User: A glutamate on a loop lies at the heart of this site on HopJ, a type III effector protein from Pseudomonadota. The binder is a nanobody, and both chains are numbered sequentially rather than by an antibody scheme.

Target: MTIQDLITQVRSQPQSVEFSQVINAIQQHYQYTATAFTNGDVVNEKGSNEGSCKIFYFAQLNQLTESETLHLFGTFYRKDVLQHPKANDHGNIRNFMNTGWRGIKFESAALAPLKA

Starting nanobody: QVQLQESGGGLVQAGGSLRLSCAASGRTFSIKVMGWFRQAPGKEREFVAAIIRSSGLTNYADSVKGRFTISRDNAKNTVYLQMNSLKPEDTAVYYCAARVRGLFLAKADYWGQGTQVTVSS

Here is the predicted structure of the unmutated complex.
Amino acid sequence: MTIQDLITQVRSQPQSVEFSQVINAIQQHYQYTATAFTNGDVVNEKGSNEGSCKIFYFAQLNQLTESETLHLFGTFYRKDVLQHPKANDHGNIRNFMNTGWRGIKFESAALAPLKA
Amino acid sequence: QVQLQESGGGLVQAGGSLRLSCAASGRTFSIKVMGWFRQAPGKEREFVAAIIRSSGLTNYADSVKGRFTISRDNAKNTVYLQMNSLKPEDTAVYYCAARVRGLFLAKADYWGQGTQVTVSS
Repeated sequence: MTIQDLITQVRSQPQSVEFSQVINAIQQHYQYTATAFTNGDVVNEKGSNEGSCKIFYFAQLNQLTESETLHLFGTFYRKDVLQHPKANDHGNIRNFMNTGWRGIKFESAALAPLKA
Repeated sequence: QVQLQESGGGLVQAGGSLRLSCAASGRTFSIKVMGWFRQAPGKEREFVAAIIRSSGLTNYADSVKGRFTISRDNAKNTVYLQMNSLKPEDTAVYYCAARVRGLFLAKADYWGQGTQVTVSS
């Protein structure tokens, strides 16, 4: 699946997007380098929460909305987070719902295109 | 000044468990975050786990999530790392770290001398 196909899918049919699909597409098209980042008060040391690292950096590169970005987490967002609002799992998803892009800060580049 | 003293390292077979301790002494009231890094021969020091002293919020490297648990005893100024389901890849010197100001433990102000953990296959 191309990056443009994924972006089209999340924009037109966000409920159909699955986390593993997104991670696989990112890994297929980008060189990943672990980096530290903050998401509001959620501190992500280099090598922690790497799924969130990939998704937030990817979404920022492609200028996705906060809603589109949340749907890239698939059922982690739609089920684990939305159906359990009092739980304390998935801290990066839960905080991003509150602070959005304003709260995201990367220490360095997490993704670089593999090939034009 | 803060001094950090690790203990609990040793030799263990794959699948086994160890519990590391790090006791802080000195001006411990200033510590905001404590945790663990590790370094295997020929590799860079890498993050393992951190805990915020006031809130108890934790963060883990993906390579250890679900197997390692960091905890604290604020009265003793001590953090613990419970290491379960150990793999040969966990073999490293484990360093306790403490930071007084800021969010990232990678920029810690104080480091322990390290304790060796060896996991045999």

How do they meet?

Reply: All structures and outcomes here are computed, and no affinity is measured. That glutamate, the target's Glu45, follows a strand containing Val42 and Val43. The binder's CDR3 lies against Val43 and Glu45, while CDR2 and the framework reach along the loop toward the target's Glu50. Each round is compared with the template, the best design so far.

User: The first round is L105Y. The binder's Leu105, in CDR3, hydrogen-bonds through its backbone to the target's Glu45. What happens?

Reply: The modelled interface deteriorates sharply, and no reliable pose emerges. Tyrosine has the same backbone, so its ring may disturb the loop that presents this bond.

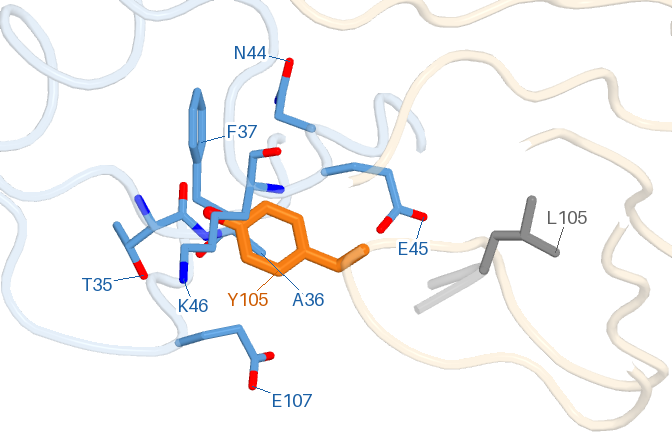
L105Y overlaid on the earlier pose near target Glu45, with the old side chain gray, the new one orange and target residues blue. Only one of the repeated predictions is pictured each time, with dashes for its possible hydrogen bonds; the text goes by what most predictions agree on, which may be fewer bonds.

User: What about L103I with F104S? In CDR3, Leu103 rests on the target's Val43, and Phe104 covers its Ala36, Phe37, Thr38, Val43, Glu45 and Glu107.

Reply: The pair is predicted to be very damaging, leaving the binder's placement uncertain. Serine probably cannot replace the ring's broad contact, though isoleucine may share the blame.

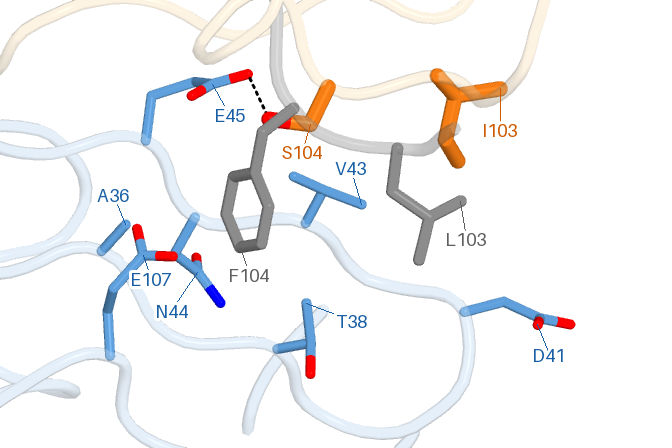
L103I and F104S near target Ala36, Val43 and Glu45.

User: And F104Y alone, adding a hydroxyl to that same ring?

Reply: It is expected to hurt badly. Tyr104 still meets the target's Ala36, Val43, Glu45 and Glu107 but loses Phe37 and Thr38. The hydroxyl may displace the ring without gaining a bond in return.

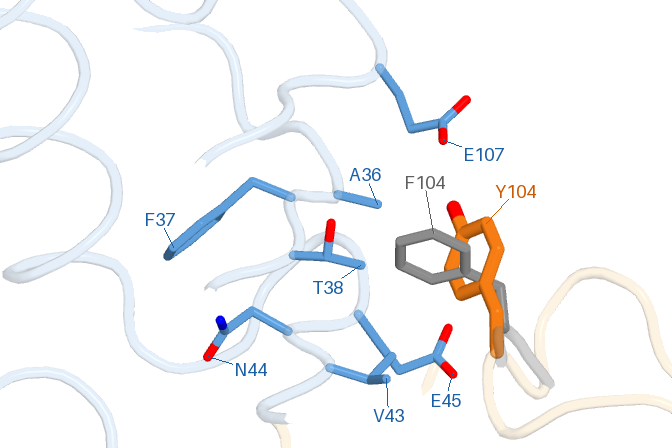
F104Y among target Ala36, Phe37, Thr38 and Glu45.

User: Next is N59P in CDR2. Asn59 hydrogen-bonds to the target's Ser48 and the backbone of Val43.

Reply: This is expected to reduce affinity greatly. Pro59 only grazes Val43. Proline has no polar side chain and constrains the backbone, so the lost bonds are a likely cause.

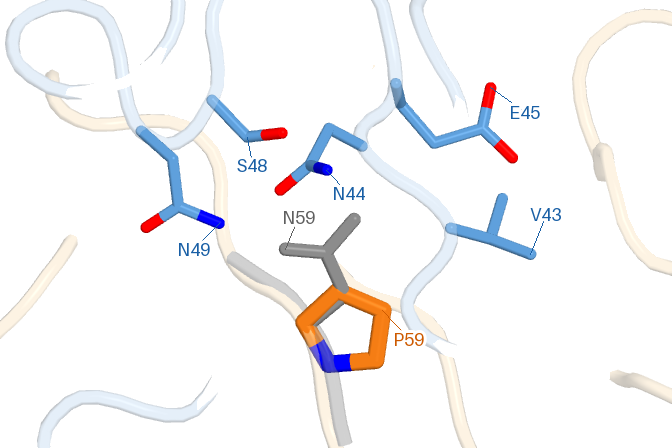
N59P beside target Val43 and Ser48.

User: How do I52Y and L103S fare? Ile52, in CDR2, has no stable target contact, while Leu103 lies against the target's Val43.

Reply: The modelled interface improves, and this becomes the template. Tyr52 now packs against Val43, and Ser103 still touches it. Extra cover for that hydrophobic side chain is a plausible reason, but this round cannot separate the substitutions.

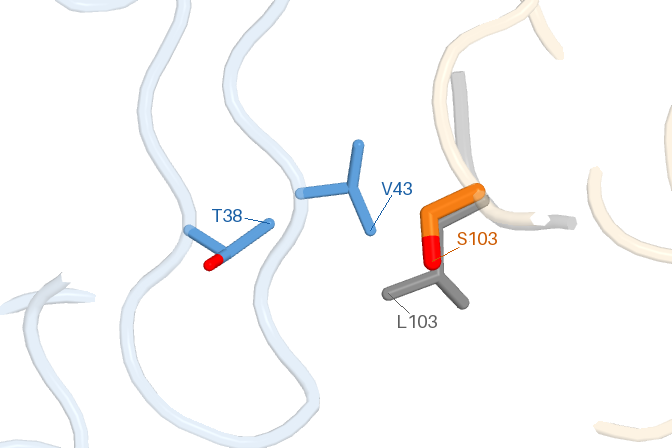
L103S near target Thr38 and Val43.

User: Then N59T with L105M, changing the binder's links to the target's Val43, Ser48 and Glu45?

Reply: Together they are predicted to be highly damaging, with no dependable binding mode. Threonine may be too short for asparagine's bonds, or methionine may unsettle CDR3.

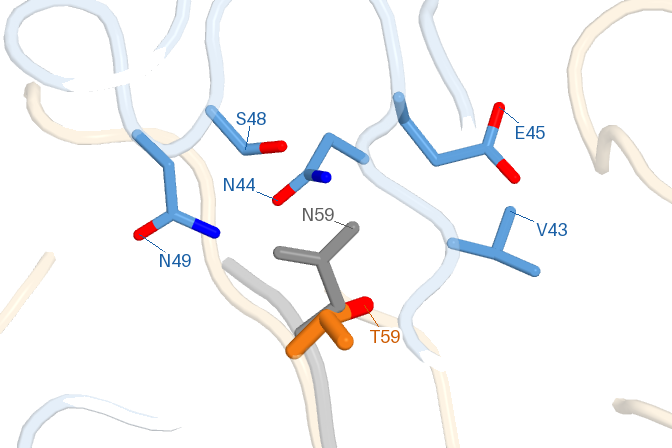
N59T near target Val43, Glu45 and Ser48.

User: Suppose N59T comes with L105R instead, putting a positive charge where leucine's backbone meets the target's Glu45.

Reply: That too is expected to hurt severely. The model finds no convincing pose, so there is no evidence of a new salt bridge. Either substitution could be responsible.

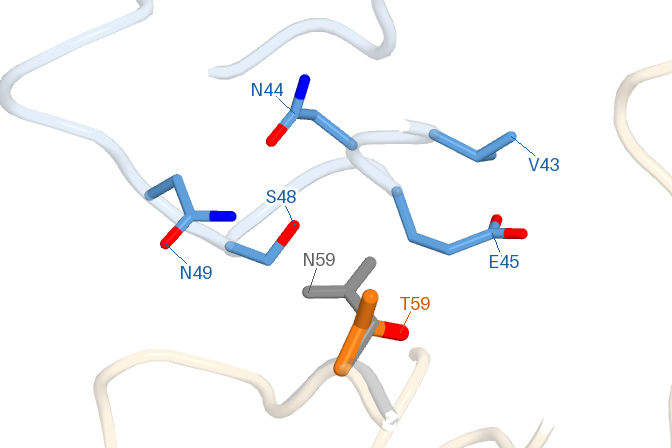
N59T overlaid on the earlier pose beside target Val43 and Ser48.

User: What does L105Q do by itself at that backbone contact with the target's Glu45?

Reply: The modelled interface deteriorates greatly, and the pose is unresolved. Since glutamine and tyrosine each do this alone, leucine's shape may help organize CDR3, although the contacts do not show how.

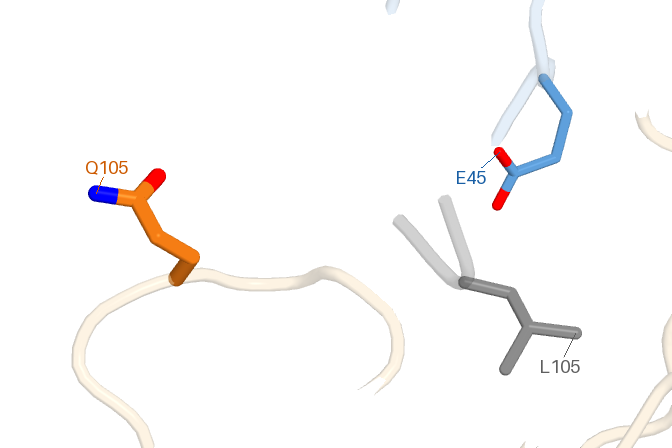
L105Q overlaid on the earlier pose next to target Glu45.

User: Now F104M and L105N, replacing both the ring on the target's Ala36 to Thr38 patch and the leucine bonded to Glu45.

Reply: A large reduction in affinity is expected, and the binder has no trustworthy placement. Methionine lacks the flat ring and asparagine is polar where leucine is hydrophobic; either might matter.

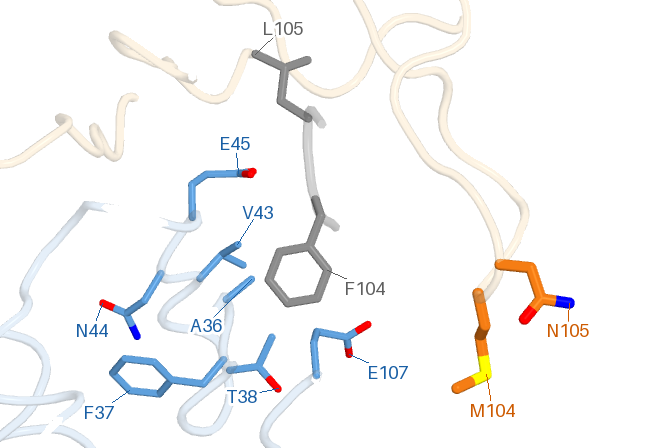
F104M and L105N overlaid on the earlier pose near target Ala36, Thr38 and Glu45.

User: What of S103R with K107N? Ser103 touches the target's Val43, and Lys107, in the binder's CDR3, now forms a salt bridge with the target's Glu107.

Reply: The pair is predicted to be tolerated, with little change, so the template stays. Arg103 packs against the target's Thr38 and Val43 and hydrogen-bonds to the Gly40 backbone, while Asn107 makes no lasting contact. The gains may offset the lost bridge.

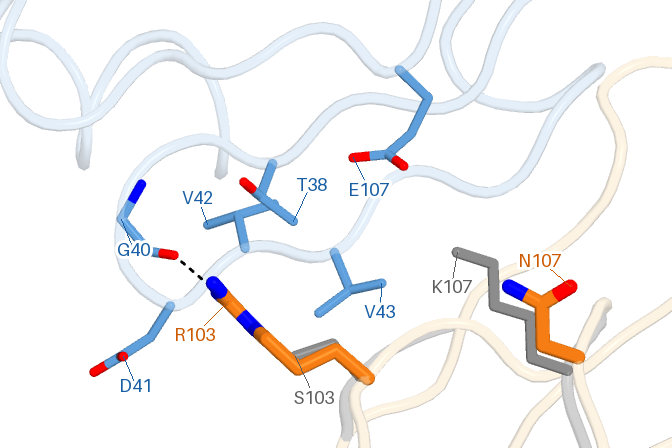
S103R and K107N with target Thr38, Gly40, Val43 and Glu107.

User: And L105F, a purely hydrophobic replacement for the leucine whose backbone meets the target's Glu45?

Reply: It is predicted to be strongly damaging, again without a credible pose. Hydrophobic character alone is apparently insufficient, which points toward leucine's size and branching.

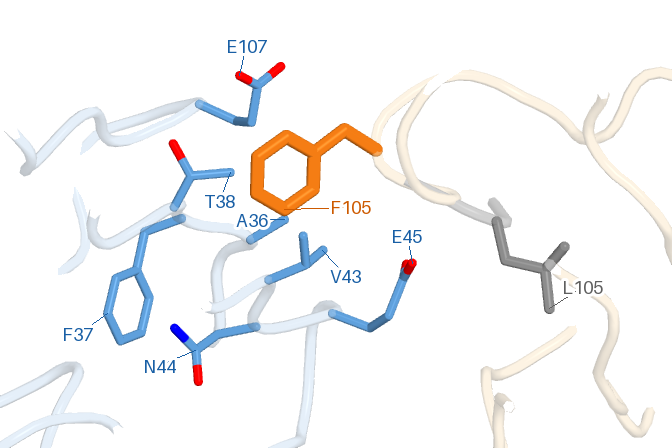
L105F overlaid on the earlier pose near target Phe37, Val43 and Glu45.

User: What if L105F is joined by Y52L? Besides Leu105's bond to Glu45, this involves Tyr52's packing on the target's Val43.

Reply: The modelled interface deteriorates steeply, and its geometry is uncertain. L105F does that alone, so little can be learned about Leu52.

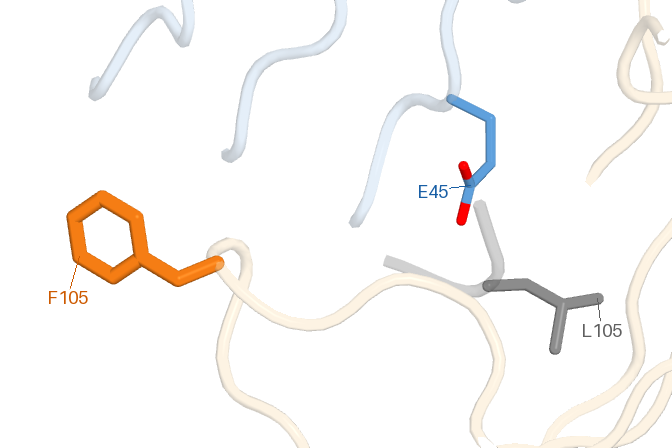
L105F overlaid on the earlier pose beside target Glu45.

User: Next come F104R and K107R. Phe104 spans the target patch from Ala36 to Thr38, plus Val43 and both Glu45 and Glu107; the binder's Lys107 pairs with Glu107.

Reply: These are expected to enhance affinity, and they enter the template. Arg104 packs against the target's Ala36 and Glu45 and forms salt bridges with Glu45 and Glu107, while Arg107 keeps the bridge to Glu107. The binder's Ser103 loses its packing on Val43, and its Ala106 loses a backbone bond to Glu45. Matching the acidic patch with positive charge probably outweighs the lost contacts, though the credit belongs to the pair.

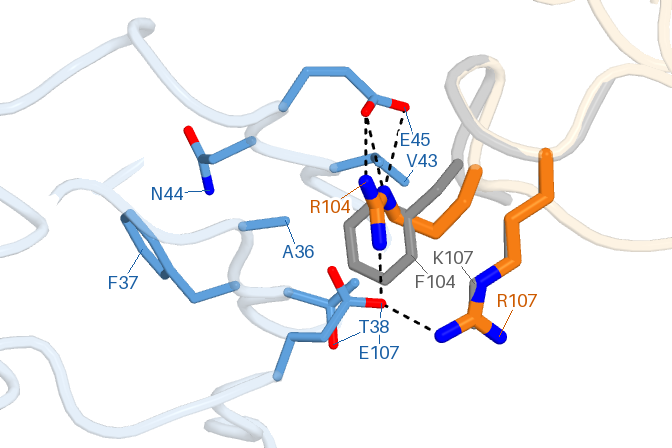
F104R and K107R near target Ala36, Glu45 and Glu107.

User: How about S103Q, given that Ser103 now only brushes the target's Val43 and Glu45?

Reply: It is expected to make little difference and is not carried forward. Gln103 restores packing on Val43, which suggests that contact from this position adds little.

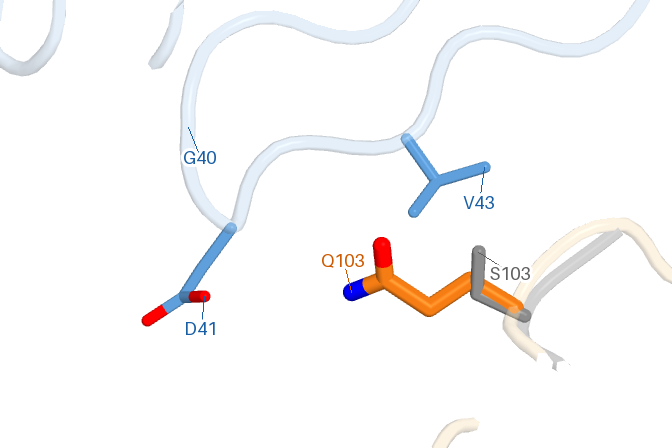
S103Q near target Gly40, Asp41 and Val43.

User: What follows from reverting with Y52I and R104F? Tyr52 covers the target's Val43, and Arg104 bridges Glu45 and Glu107.

Reply: The reversal is expected to hurt. Phe104 regains its broad packing, and the binder's Ser103 and Ala106 recover their contacts, but Ile52 does not hold Val43 and position 104 loses its salt bridges. The recovered contacts seem not to cover those combined losses.

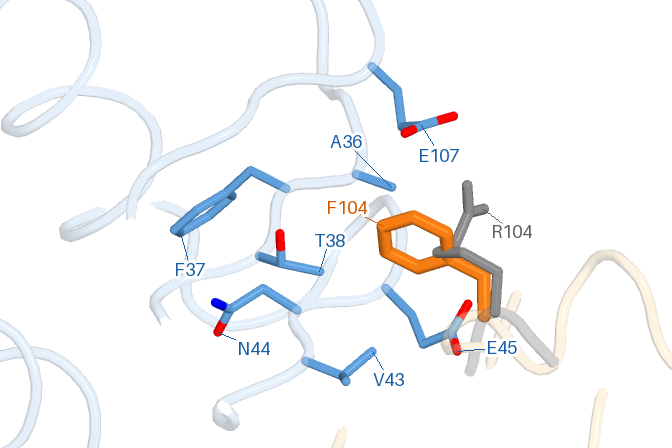
R104F among target Ala36, Phe37, Glu45 and Glu107.

User: Then L57Y in CDR2, where Leu57 makes only glancing contact with the target's Asp41?

Reply: This is predicted to be advantageous, and Tyr57 joins the template. It packs against the target's Val42 and Val43 and hydrogen-bonds to the Val43 backbone. Tyrosine likely suits this strand by offering both a ring for the valines and a polar group for the main chain.

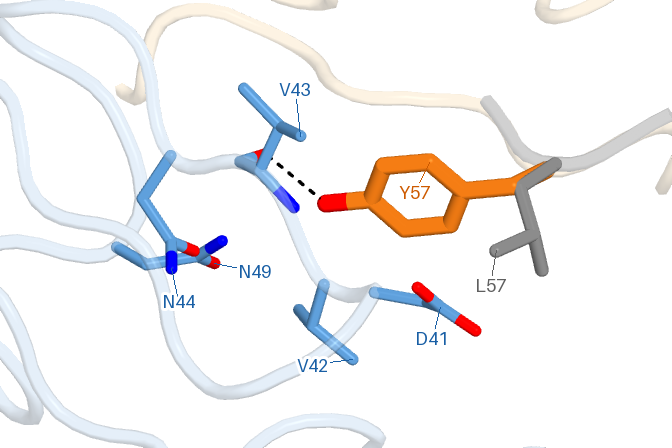
L57Y alongside target Asp41, Val42 and Val43.

User: And Y52N, exchanging the ring on the target's Val43 for a small amide?

Reply: Affinity is expected to fall substantially. Asn52 leaves Val43 and hardly reaches the target's Asp41, and added packing of the binder's Phe47 on the target's Ser48 does not compensate. This single substitution supports a role for Tyr52 in covering Val43.

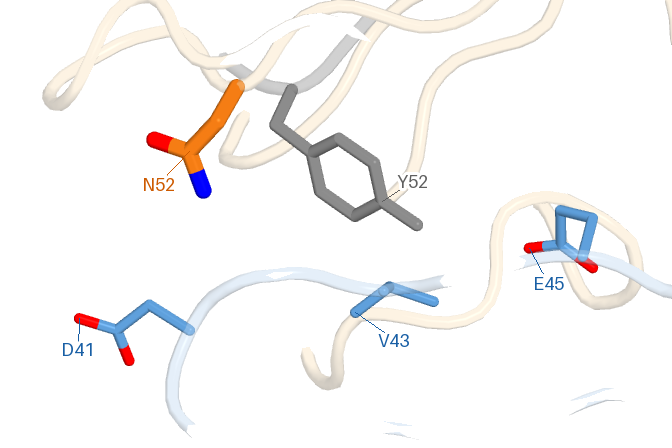
Y52N near target Asp41 and Val43.

User: Which design comes out best overall?

Reply: The one carrying I52Y, L57Y, L103S, F104R and K107R. Its modelled interface is confident and greatly improved over the start.

Final nanobody: QVQLQESGGGLVQAGGSLRLSCAASGRTFSIKVMGWFRQAPGKEREFVAAIYRSSGYTNYADSVKGRFTISRDNAKNTVYLQMNSLKPEDTAVYYCAARVRGSRLARADYWGQGTQVTVSS

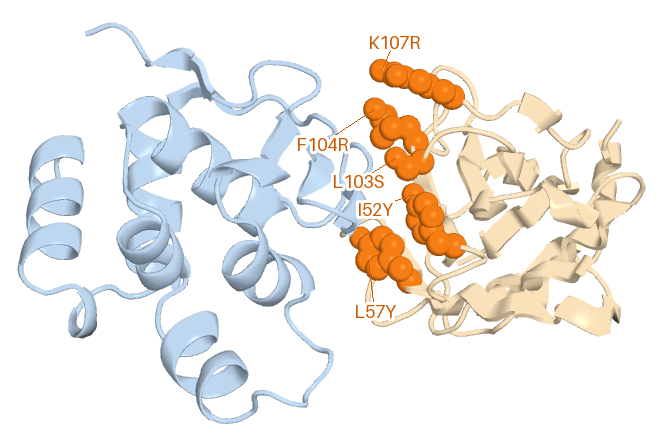
The final complex, with the target pale blue, the binder pale orange and side chains that differ from the start as orange spheres.

User: What does this target want from a binder?

Reply: The predictions favor tyrosines at binder positions 52 and 57 to cover the target's Val43 and, from 57, Val42. They also favor arginines at 104 and 107, facing the acidic patch of target Glu45 and Glu107.

Between these, they favor keeping the binder's Leu105, with its backbone bond to Glu45, and Asn59, which in the final model bonds to Ser48 and the Glu45 backbone. Framework residues complete the interface, though none is varied: Phe47 packs on the target's Glu45, Asp62 bonds to the backbone of Gly47, Asn49 and Glu50 despite Glu50's like charge, and Lys65 bonds to Asn49.

Binder position 103 appears permissive. The predictions argue against replacing Leu105, putting proline at 59, shrinking Tyr52 to asparagine, or using tyrosine at 104.